Q: What is the target, and where does the binder sit?

A: It is a DUF4261 domain-containing protein from Pseudomonadota. A 71-residue minibinder lies against a largely hydrophobic face of its strands, bordered by loops and charged helix residues. All structures and binding effects here come from computational prediction, not laboratory measurement.

Q: The target sequence is: MNCVGNELPTLRLLNDLKTDWGIVGRIEQQDSSYILTIGEYILTIGEFLCAIALMPAPIPNGEAVQRTKGNYYCPNTVAAAEAHKAHLMVTVMNQAENSEVAGMSLYSKIVSGCLKQENATSVYTSGTVYTADFYQKVAKEYLPNNEIPIMIWVYIGLGQNEQGNQLYTSGMAKFGKDEMEILNSKINMGTLHASLSSMCSYIISSGLVLKDGETIGFSAEQKWQISHSKSVYAPSEFSLKIDIQ

The starting binder is: SYALYRVFFFLKDKEGEIIRIRFSFETDSSSEAYKNPNIEFAKKIAKYVAEKNNMKIIRQELKLGDKIEEL

The predicted pose of the binder on its target:
Amino acid sequence: MNCVGNELPTLRLLNDLKTDWGIVGRIEQQDSSYILTIGEYILTIGEFLCAIALMPAPIPNGEAVQRTKGNYYCPNTVAAAEAHKAHLMVTVMNQAENSEVAGMSLYSKIVSGCLKQENATSVYTSGTVYTADFYQKVAKEYLPNNEIPIMIWVYIGLGQNEQGNQLYTSGMAKFGKDEMEILNSKINMGTLHASLSSMCSYIISSGLVLKDGETIGFSAEQKWQISHSKSVYAPSEFSLKIDIQ
Amino acid sequence: SYALYRVFFFLKDKEGEIIRIRFSFETDSSSEAYKNPNIEFAKKIAKYVAEKNNMKIIRQELKLGDKIEEL
Repeated sequence: MNCVGNELPTLRLLNDLKTDWGIVGRIEQQDSSYILTIGEYILTIGEFLCAIALMPAPIPNGEAVQRTKGNYYCPNTVAAAEAHKAHLMVTVMNQAENSEVAGMSLYSKIVSGCLKQENATSVYTSGTVYTADFYQKVAKEYLPNNEIPIMIWVYIGLGQNEQGNQLYTSGMAKFGKDEMEILNSKINMGTLHASLSSMCSYIISSGLVLKDGETIGFSAEQKWQISHSKSVYAPSEFSLKIDIQ
Repeated sequence: SYALYRVFFFLKDKEGEIIRIRFSFETDSSSEAYKNPNIEFAKKIAKYVAEKNNMKIIRQELKLGDKIEEL
């Protein structure tokens, strides 16, 4: 998970984390990287450790440029992705089970702080590239209220062919959940996108585990069949198919 | 193709207690995932944690779904 930038964050990050999010941490610098500790120094249950490194090279293999295509929230990221000379790697470590939401919330707060730096233009995460302004705006809107900022945590890929609308998720795996697909649907794309986004948010917040042969829906009359099979589009070998015709 | 990879480090203290720390990263370069710079960065962090807590790294793994590769 990489933030496009050319400077290792300074003690300003600690101040911004406290001011913006109420997070108190410590920094320990080591060469071109540092470790930000939130809470107790020793990794114990419920503790997080964040590592931030300046990489004085572009994100490898042109991945950032390739992943700018199809971000319908941030359509103008190609130039920044092509021009970047360095990047920050941001990693949140945890050892507690069922801490994925808390860990990703902390990640998003730290990345938002990194994106306040000069020349930090974008973040490559969740299979796509967001602008600094969009990422920070969404994080600020959702995280203080303990709400799931689904737009920056899970990418929903959109496609269309002669069989209908195609949708897939990229990012559910970070929460220990299966990726999902809607295939060959005649339903309006806007409706499908809204339904899938709501499902993702619900699954992440509730911890629900969906299985082959179950149904899901938001009303008693709405029962969408679930099947587990090889992915067509999602970035996993297998995914859940949500039957929305 | 784009995928989520998990890196696990198993650290053992002198009393024999084992903790597991994990990292995840996402990349489009699945055939070269074990060479990804995030792996080397994760190894540096794991070494730092082990030294700071007087522990020894006894195992290192890269996972993609059910597939496991020792680092």

Each trial mutates the best design so far, the baseline. What does phenylalanine 23 to leucine do in the binder's second strand?

A: Predicted binding is about the same, so the baseline stays. Leucine rests against target Thr91 and Met93 as phenylalanine does, suggesting that a smaller hydrophobic side chain suffices.

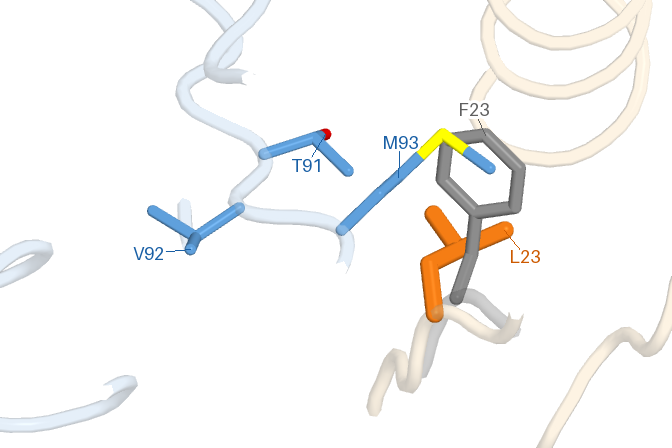
Phenylalanine 23 to leucine beside target Thr91 and Met93, with the old side chain gray, the new one orange and target residues blue. Each close-up shows one of several predicted models, with close polar atoms joined by dashes; the discussion ignores those that don't recur across predictions.

Q: And lysine 67 to tyrosine, in a loop?

A: Predicted binding is far stronger, and this becomes the baseline. Lysine only grazes target Glu237, and tyrosine has no consistent partner, so local contacts do not explain the gain. Elsewhere, binder Tyr34 now meets target Ile59 and Pro60 and hydrogen-bonds to His87.

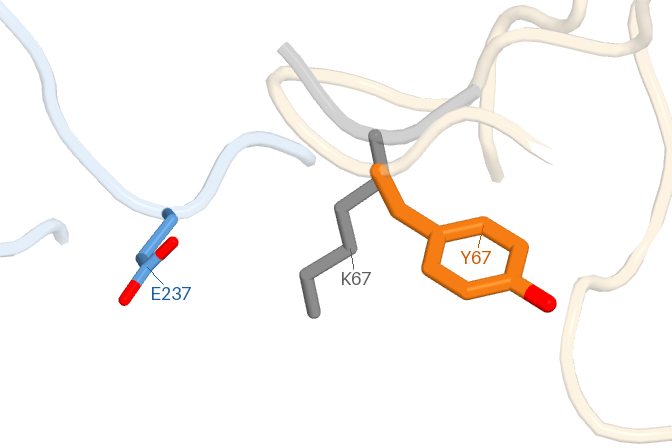
Lysine 67 to tyrosine, with target Glu237.

Q: What about tyrosine 2 to phenylalanine, serine 24 to aspartate and alanine 33 to glutamate together?

A: They make a far poorer predicted binder. In the first strand, binder Phe2 still touches target Arg67 and Tyr124 but loses the hydrogen bond to the Gly127 backbone. Binder Asp24 remains marginal, and Glu33 keeps alanine's contact with target Pro60. The missing hydroxyl may matter, but its effect is not isolated.

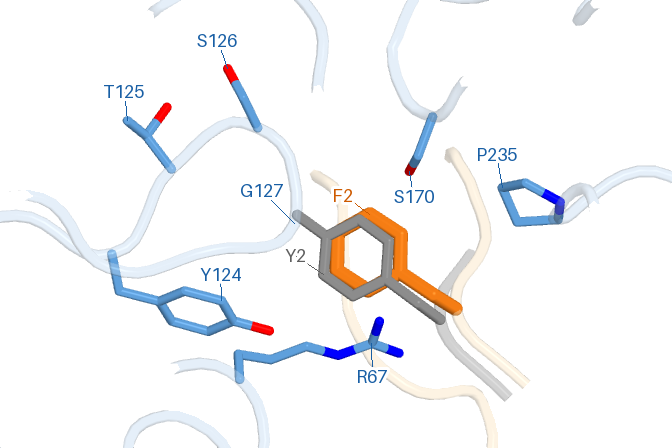
Tyrosine 2 to phenylalanine, with target Arg67, Tyr124 and Gly127.

Q: How do tyrosine 2 to leucine, threonine 27 to valine and lysine 44 to arginine fare?

A: Predicted binding is much weaker. Leucine retains only a contact with target Gly127, valine lacks the hydroxyl that bonds to target Glu63, and arginine gives up lysine's packing against target Ile35. Any of these losses could contribute.

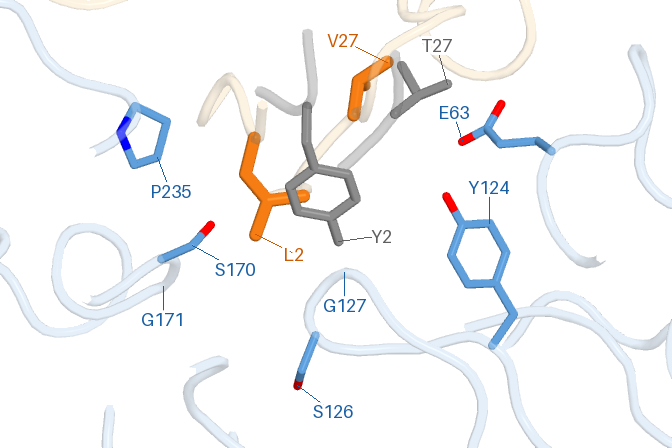
Tyrosine 2 to leucine and threonine 27 to valine, with target Glu63, Tyr124 and Gly127.

Q: What happens with aspartate 28 to proline, in the second strand?

A: The result is a far poorer predicted binder. Aspartate's backbone hydrogen-bonds to target Glu63, whereas the mutant cannot be placed reliably on the target. Proline has no backbone NH to donate and fits strands badly, which may explain this.

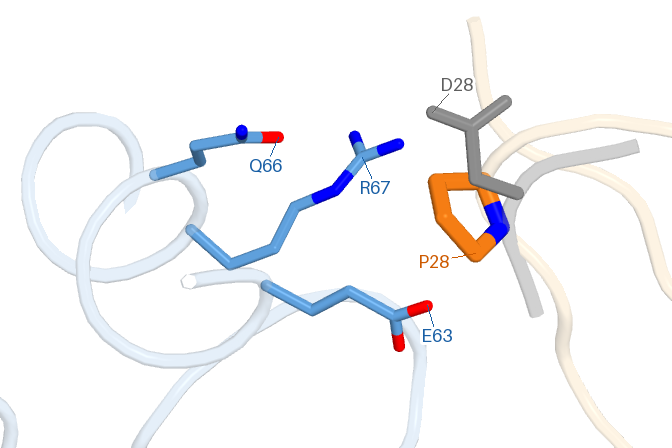
Aspartate 28 to proline, with target Glu63, Gln66 and Arg67.

Q: And tyrosine 34 to phenylalanine, in the helix?

A: Predicted binding becomes far weaker. Tyrosine lies against target Ile59, Pro60 and His87 and hydrogen-bonds to the histidine, while phenylalanine holds no lasting contact. In this baseline, the hydroxyl seems to anchor the ring.

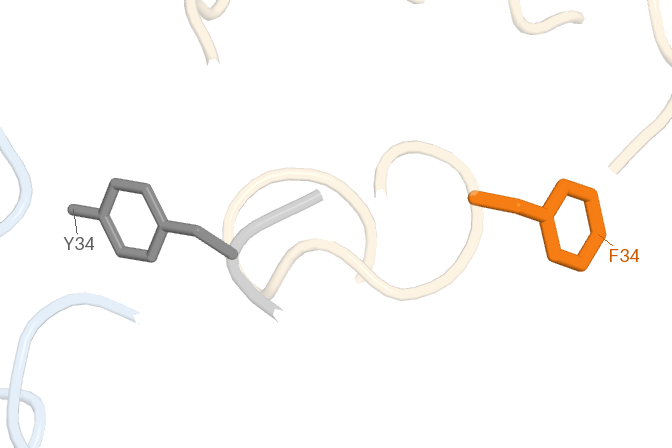
Tyrosine 34 to phenylalanine, with the old binder laid onto the new pose.

Q: What comes of tyrosine 2 to asparagine, glutamate 26 to aspartate and tyrosine 48 to asparagine?

A: This is a much poorer predicted binder, with no dependable placement. The original residues bond to target Gly127, Lys174 and Glu28, respectively. Shorter side chains may fail to reach these partners, though the mutations cannot be judged separately.

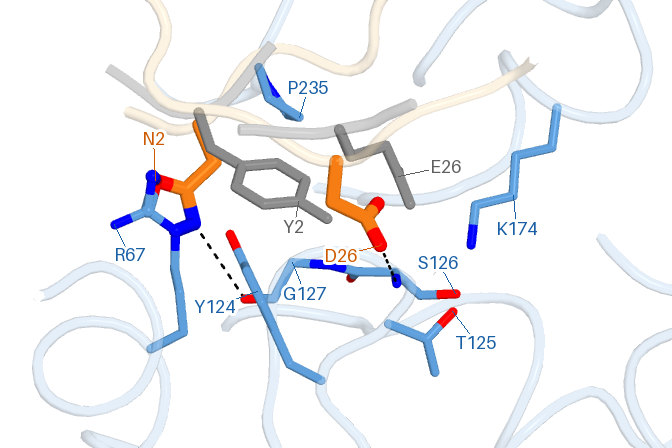
Tyrosine 2 to asparagine and glutamate 26 to aspartate, with target Arg67, Gly127 and Lys174.

Q: How about proline 37 to glutamine, in the helix?

A: Predicted binding is stronger, and the mutation joins the baseline. Proline only brushes target Met89, whereas glutamine packs against Met55 and Met89 and hydrogen-bonds to His87. Its length and polar tip appear to suit this mixed patch. Meanwhile, binder Tyr34 trades target His87 for Tyr124.

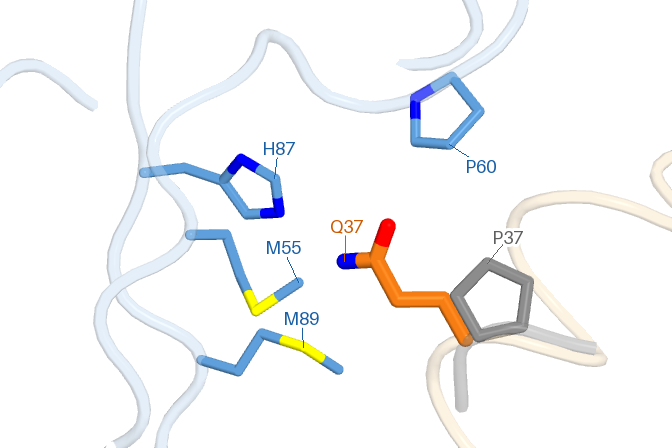
Proline 37 to glutamine, with target Met55, His87 and Met89.

Q: And isoleucine 45 to valine, further along the helix?

A: Predicted binding hardly changes, so isoleucine stays. Valine keeps the contacts with target Ala51 and Met93 and adds Leu49. This hydrophobic patch apparently accepts either size.

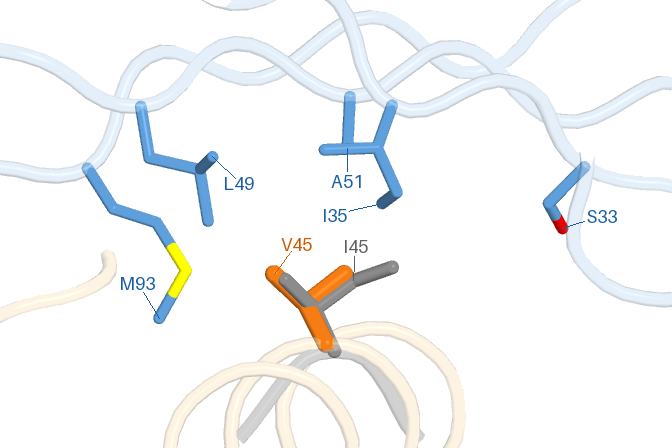
Isoleucine 45 to valine, with target Leu49, Ala51 and Met93.

Q: What does serine 31 to histidine do, in the loop before the helix?

A: It gives a comparable predicted binder and is not kept. A hydrogen bond to target Glu63 gives way to packing against Asn61, perhaps an even exchange.

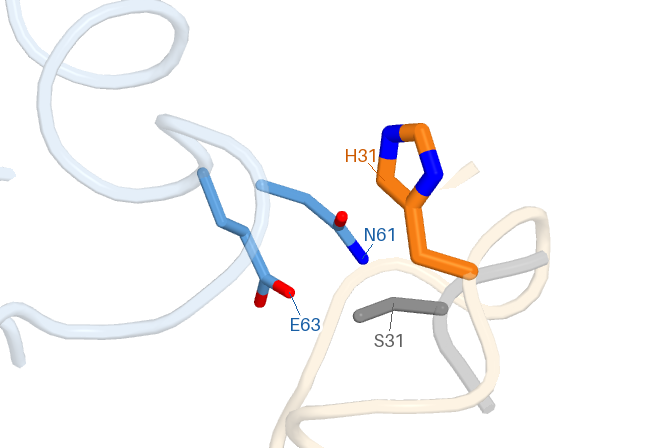
Serine 31 to histidine, with target Asn61 and Glu63.

Q: What about isoleucine 21 to glutamine, glutamate 26 to glutamine and glutamine 37 to valine?

A: Predicted binding is far weaker, and the binder shifts. Its Gln21 loses the hydrophobic contact with target Met93, and its Gln26 replaces a salt bridge to target Lys174 with a bond to that residue's backbone. Valine touches target Leu36 and Met89 but cannot hydrogen-bond to His87. The damage may be shared.

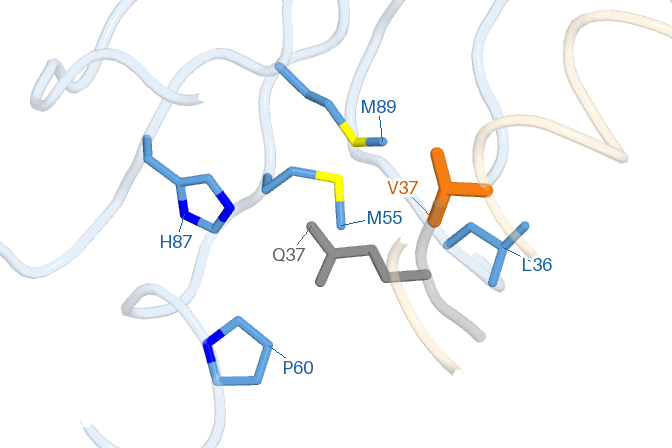
Glutamine 37 to valine, with target Leu36, His87 and Met89.

Q: And leucine 4 to lysine, in the first strand?

A: That makes a poorer predicted binder. Leucine nestles against target Ala173 and Lys174, while lysine contacts target Glu179 instead. A positive charge probably suits the original spot less well than a hydrophobic group.

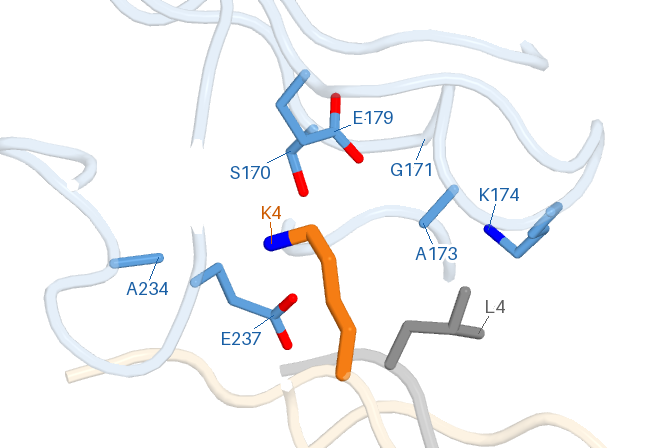
Leucine 4 to lysine, with target Ala173, Lys174 and Glu179.

Q: How do arginine 6 to glutamate, serine 31 to asparagine and alanine 33 to glutamate fare?

A: Predicted binding stays level, and the baseline holds. Asparagine keeps the bond to target Glu63 and adds bonds to Asn61 and the Pro60 backbone. Binder Glu33 still touches target Pro60, and binder Glu6 loses only faint contacts. Losses elsewhere, including binder Arg22's salt bridge to target Glu100, may offset the additions.

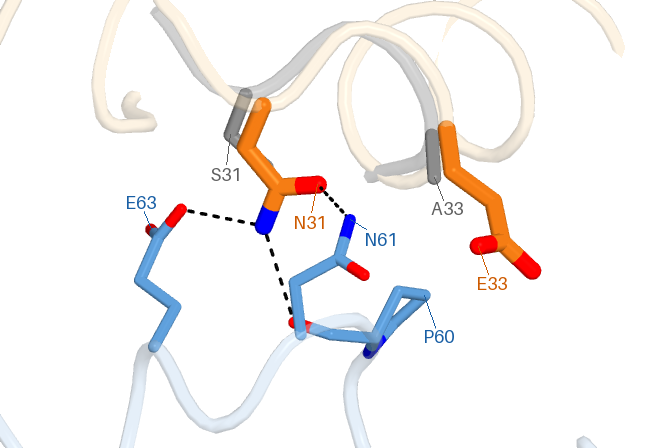
Serine 31 to asparagine and alanine 33 to glutamate, with target Pro60, Asn61 and Glu63.

Q: What happens with serine 1 to alanine?

A: Predicted binding is essentially unchanged, so serine remains. Either residue merely skims target Arg67, suggesting that this terminal side chain contributes little.

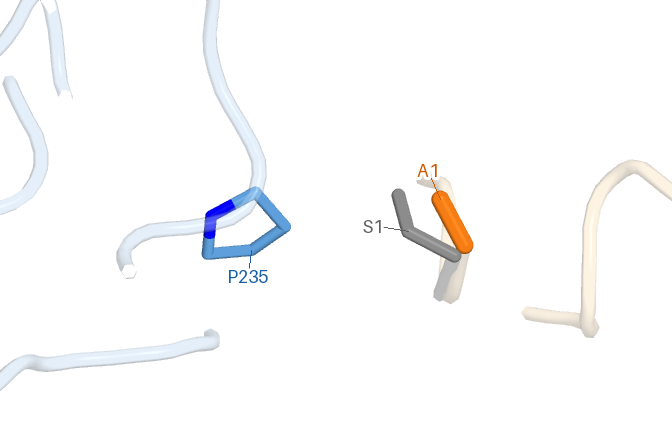
Serine 1 to alanine, with target Pro235.

Q: And glutamate 26 to glutamine alone?

A: It is about as good a predicted binder as the baseline, which stands. The salt bridge to target Lys174 gives way to glancing contacts, so it looks dispensable. This points toward binder positions 21 or 37, or the combination, as the cause of the earlier loss involving Gln26.

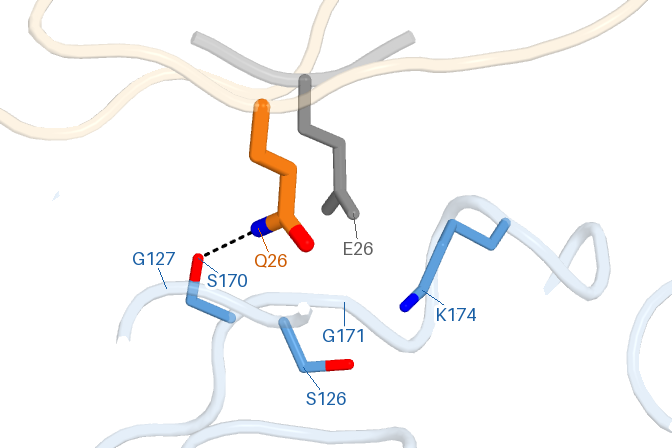
Glutamate 26 to glutamine, with target Ser126 and Lys174.

Q: How about isoleucine 19 to phenylalanine, in the second strand?

A: Predicted binding is similar, and the mutation is dropped. Neither side chain consistently reaches the target, so the larger ring seems to have nothing to grip.

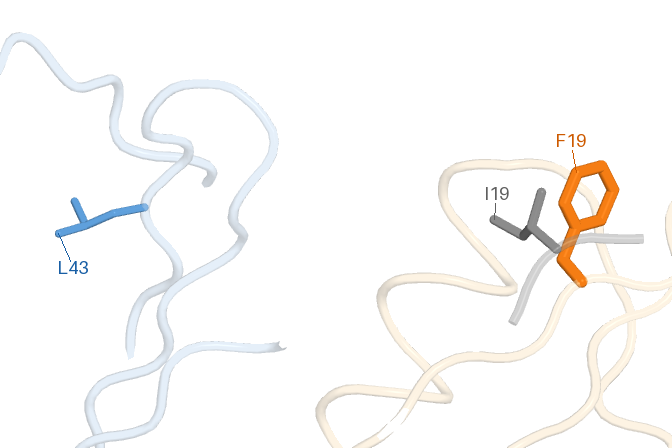
Isoleucine 19 to phenylalanine, with target Leu43.

Q: What comes of serine 31 to asparagine, alanine 42 to lysine and isoleucine 45 to valine?

A: They give a better predicted binder, and all are kept. Asparagine again bonds to target Pro60, Asn61 and Glu63, where serine reaches only Glu63. Lysine gains a faint contact with target Thr91, and valine sits more loosely than isoleucine. Nearby, binder Phe41, Tyr48 and Val49 gain packing against target Val90, Leu49 and Met93, respectively, so the helix may settle better. No single mutation earns the credit, especially as Asn31 and Val45 each appear in a neutral trial.

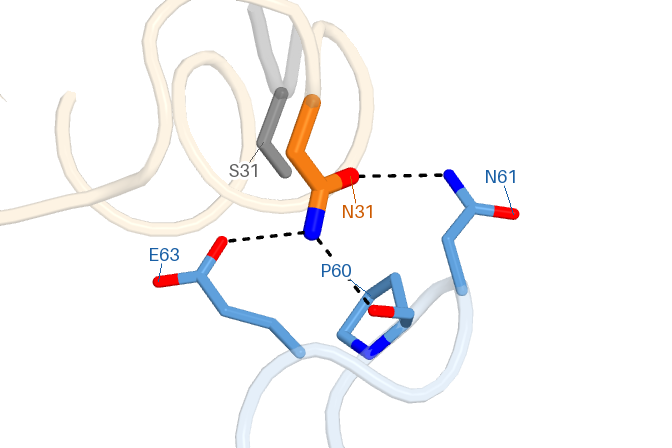
Serine 31 to asparagine, with target Pro60, Asn61 and Glu63.

Q: Which design is best overall?

A: That one, a far better predicted binder than the start. It carries serine 31 to asparagine, proline 37 to glutamine, alanine 42 to lysine, isoleucine 45 to valine and lysine 67 to tyrosine.

Its sequence is: SYALYRVFFFLKDKEGEIIRIRFSFETDSSNEAYKNQNIEFKKKVAKYVAEKNNMKIIRQELKLGDYIEEL

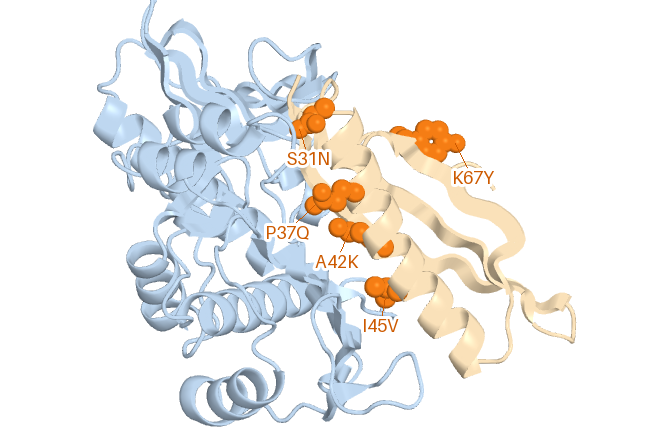
The final complex, with the target pale blue, the binder pale orange and side chains that differ from the start as orange spheres.

Q: What does this target want from a binder?

A: The predictions favor hydrophobic packing ringed by hydrogen bonds. Binder Phe41 covers the target strands around Ala51 and Met89, though no trial varies it, and binder Ile21, Phe23 and Val49 surround target Met93. Hydrophobic Leu4 on the binder suits target Ala173 and Lys174.

Around that core, they favor binder Tyr34 against target Ile59 and Pro60, and binder Gln37 reaching target His87. Binder Tyr67 is also favored, for unclear reasons. With support only from combined mutations, they favor hydroxyl groups on binder Tyr2, Thr27 and Tyr48 for target Gly127, Glu63 and Glu28, respectively, and the amide of binder Asn31 beside target Asn61.

Binder positions 1, 19, 23, 26 and 45 tolerate the single mutations tried. The predictions disfavor proline at 28, whose backbone should stay free to bond to target Glu63, as well as lysine at 4 and removing the Tyr34 hydroxyl, at least while it bonds to target His87.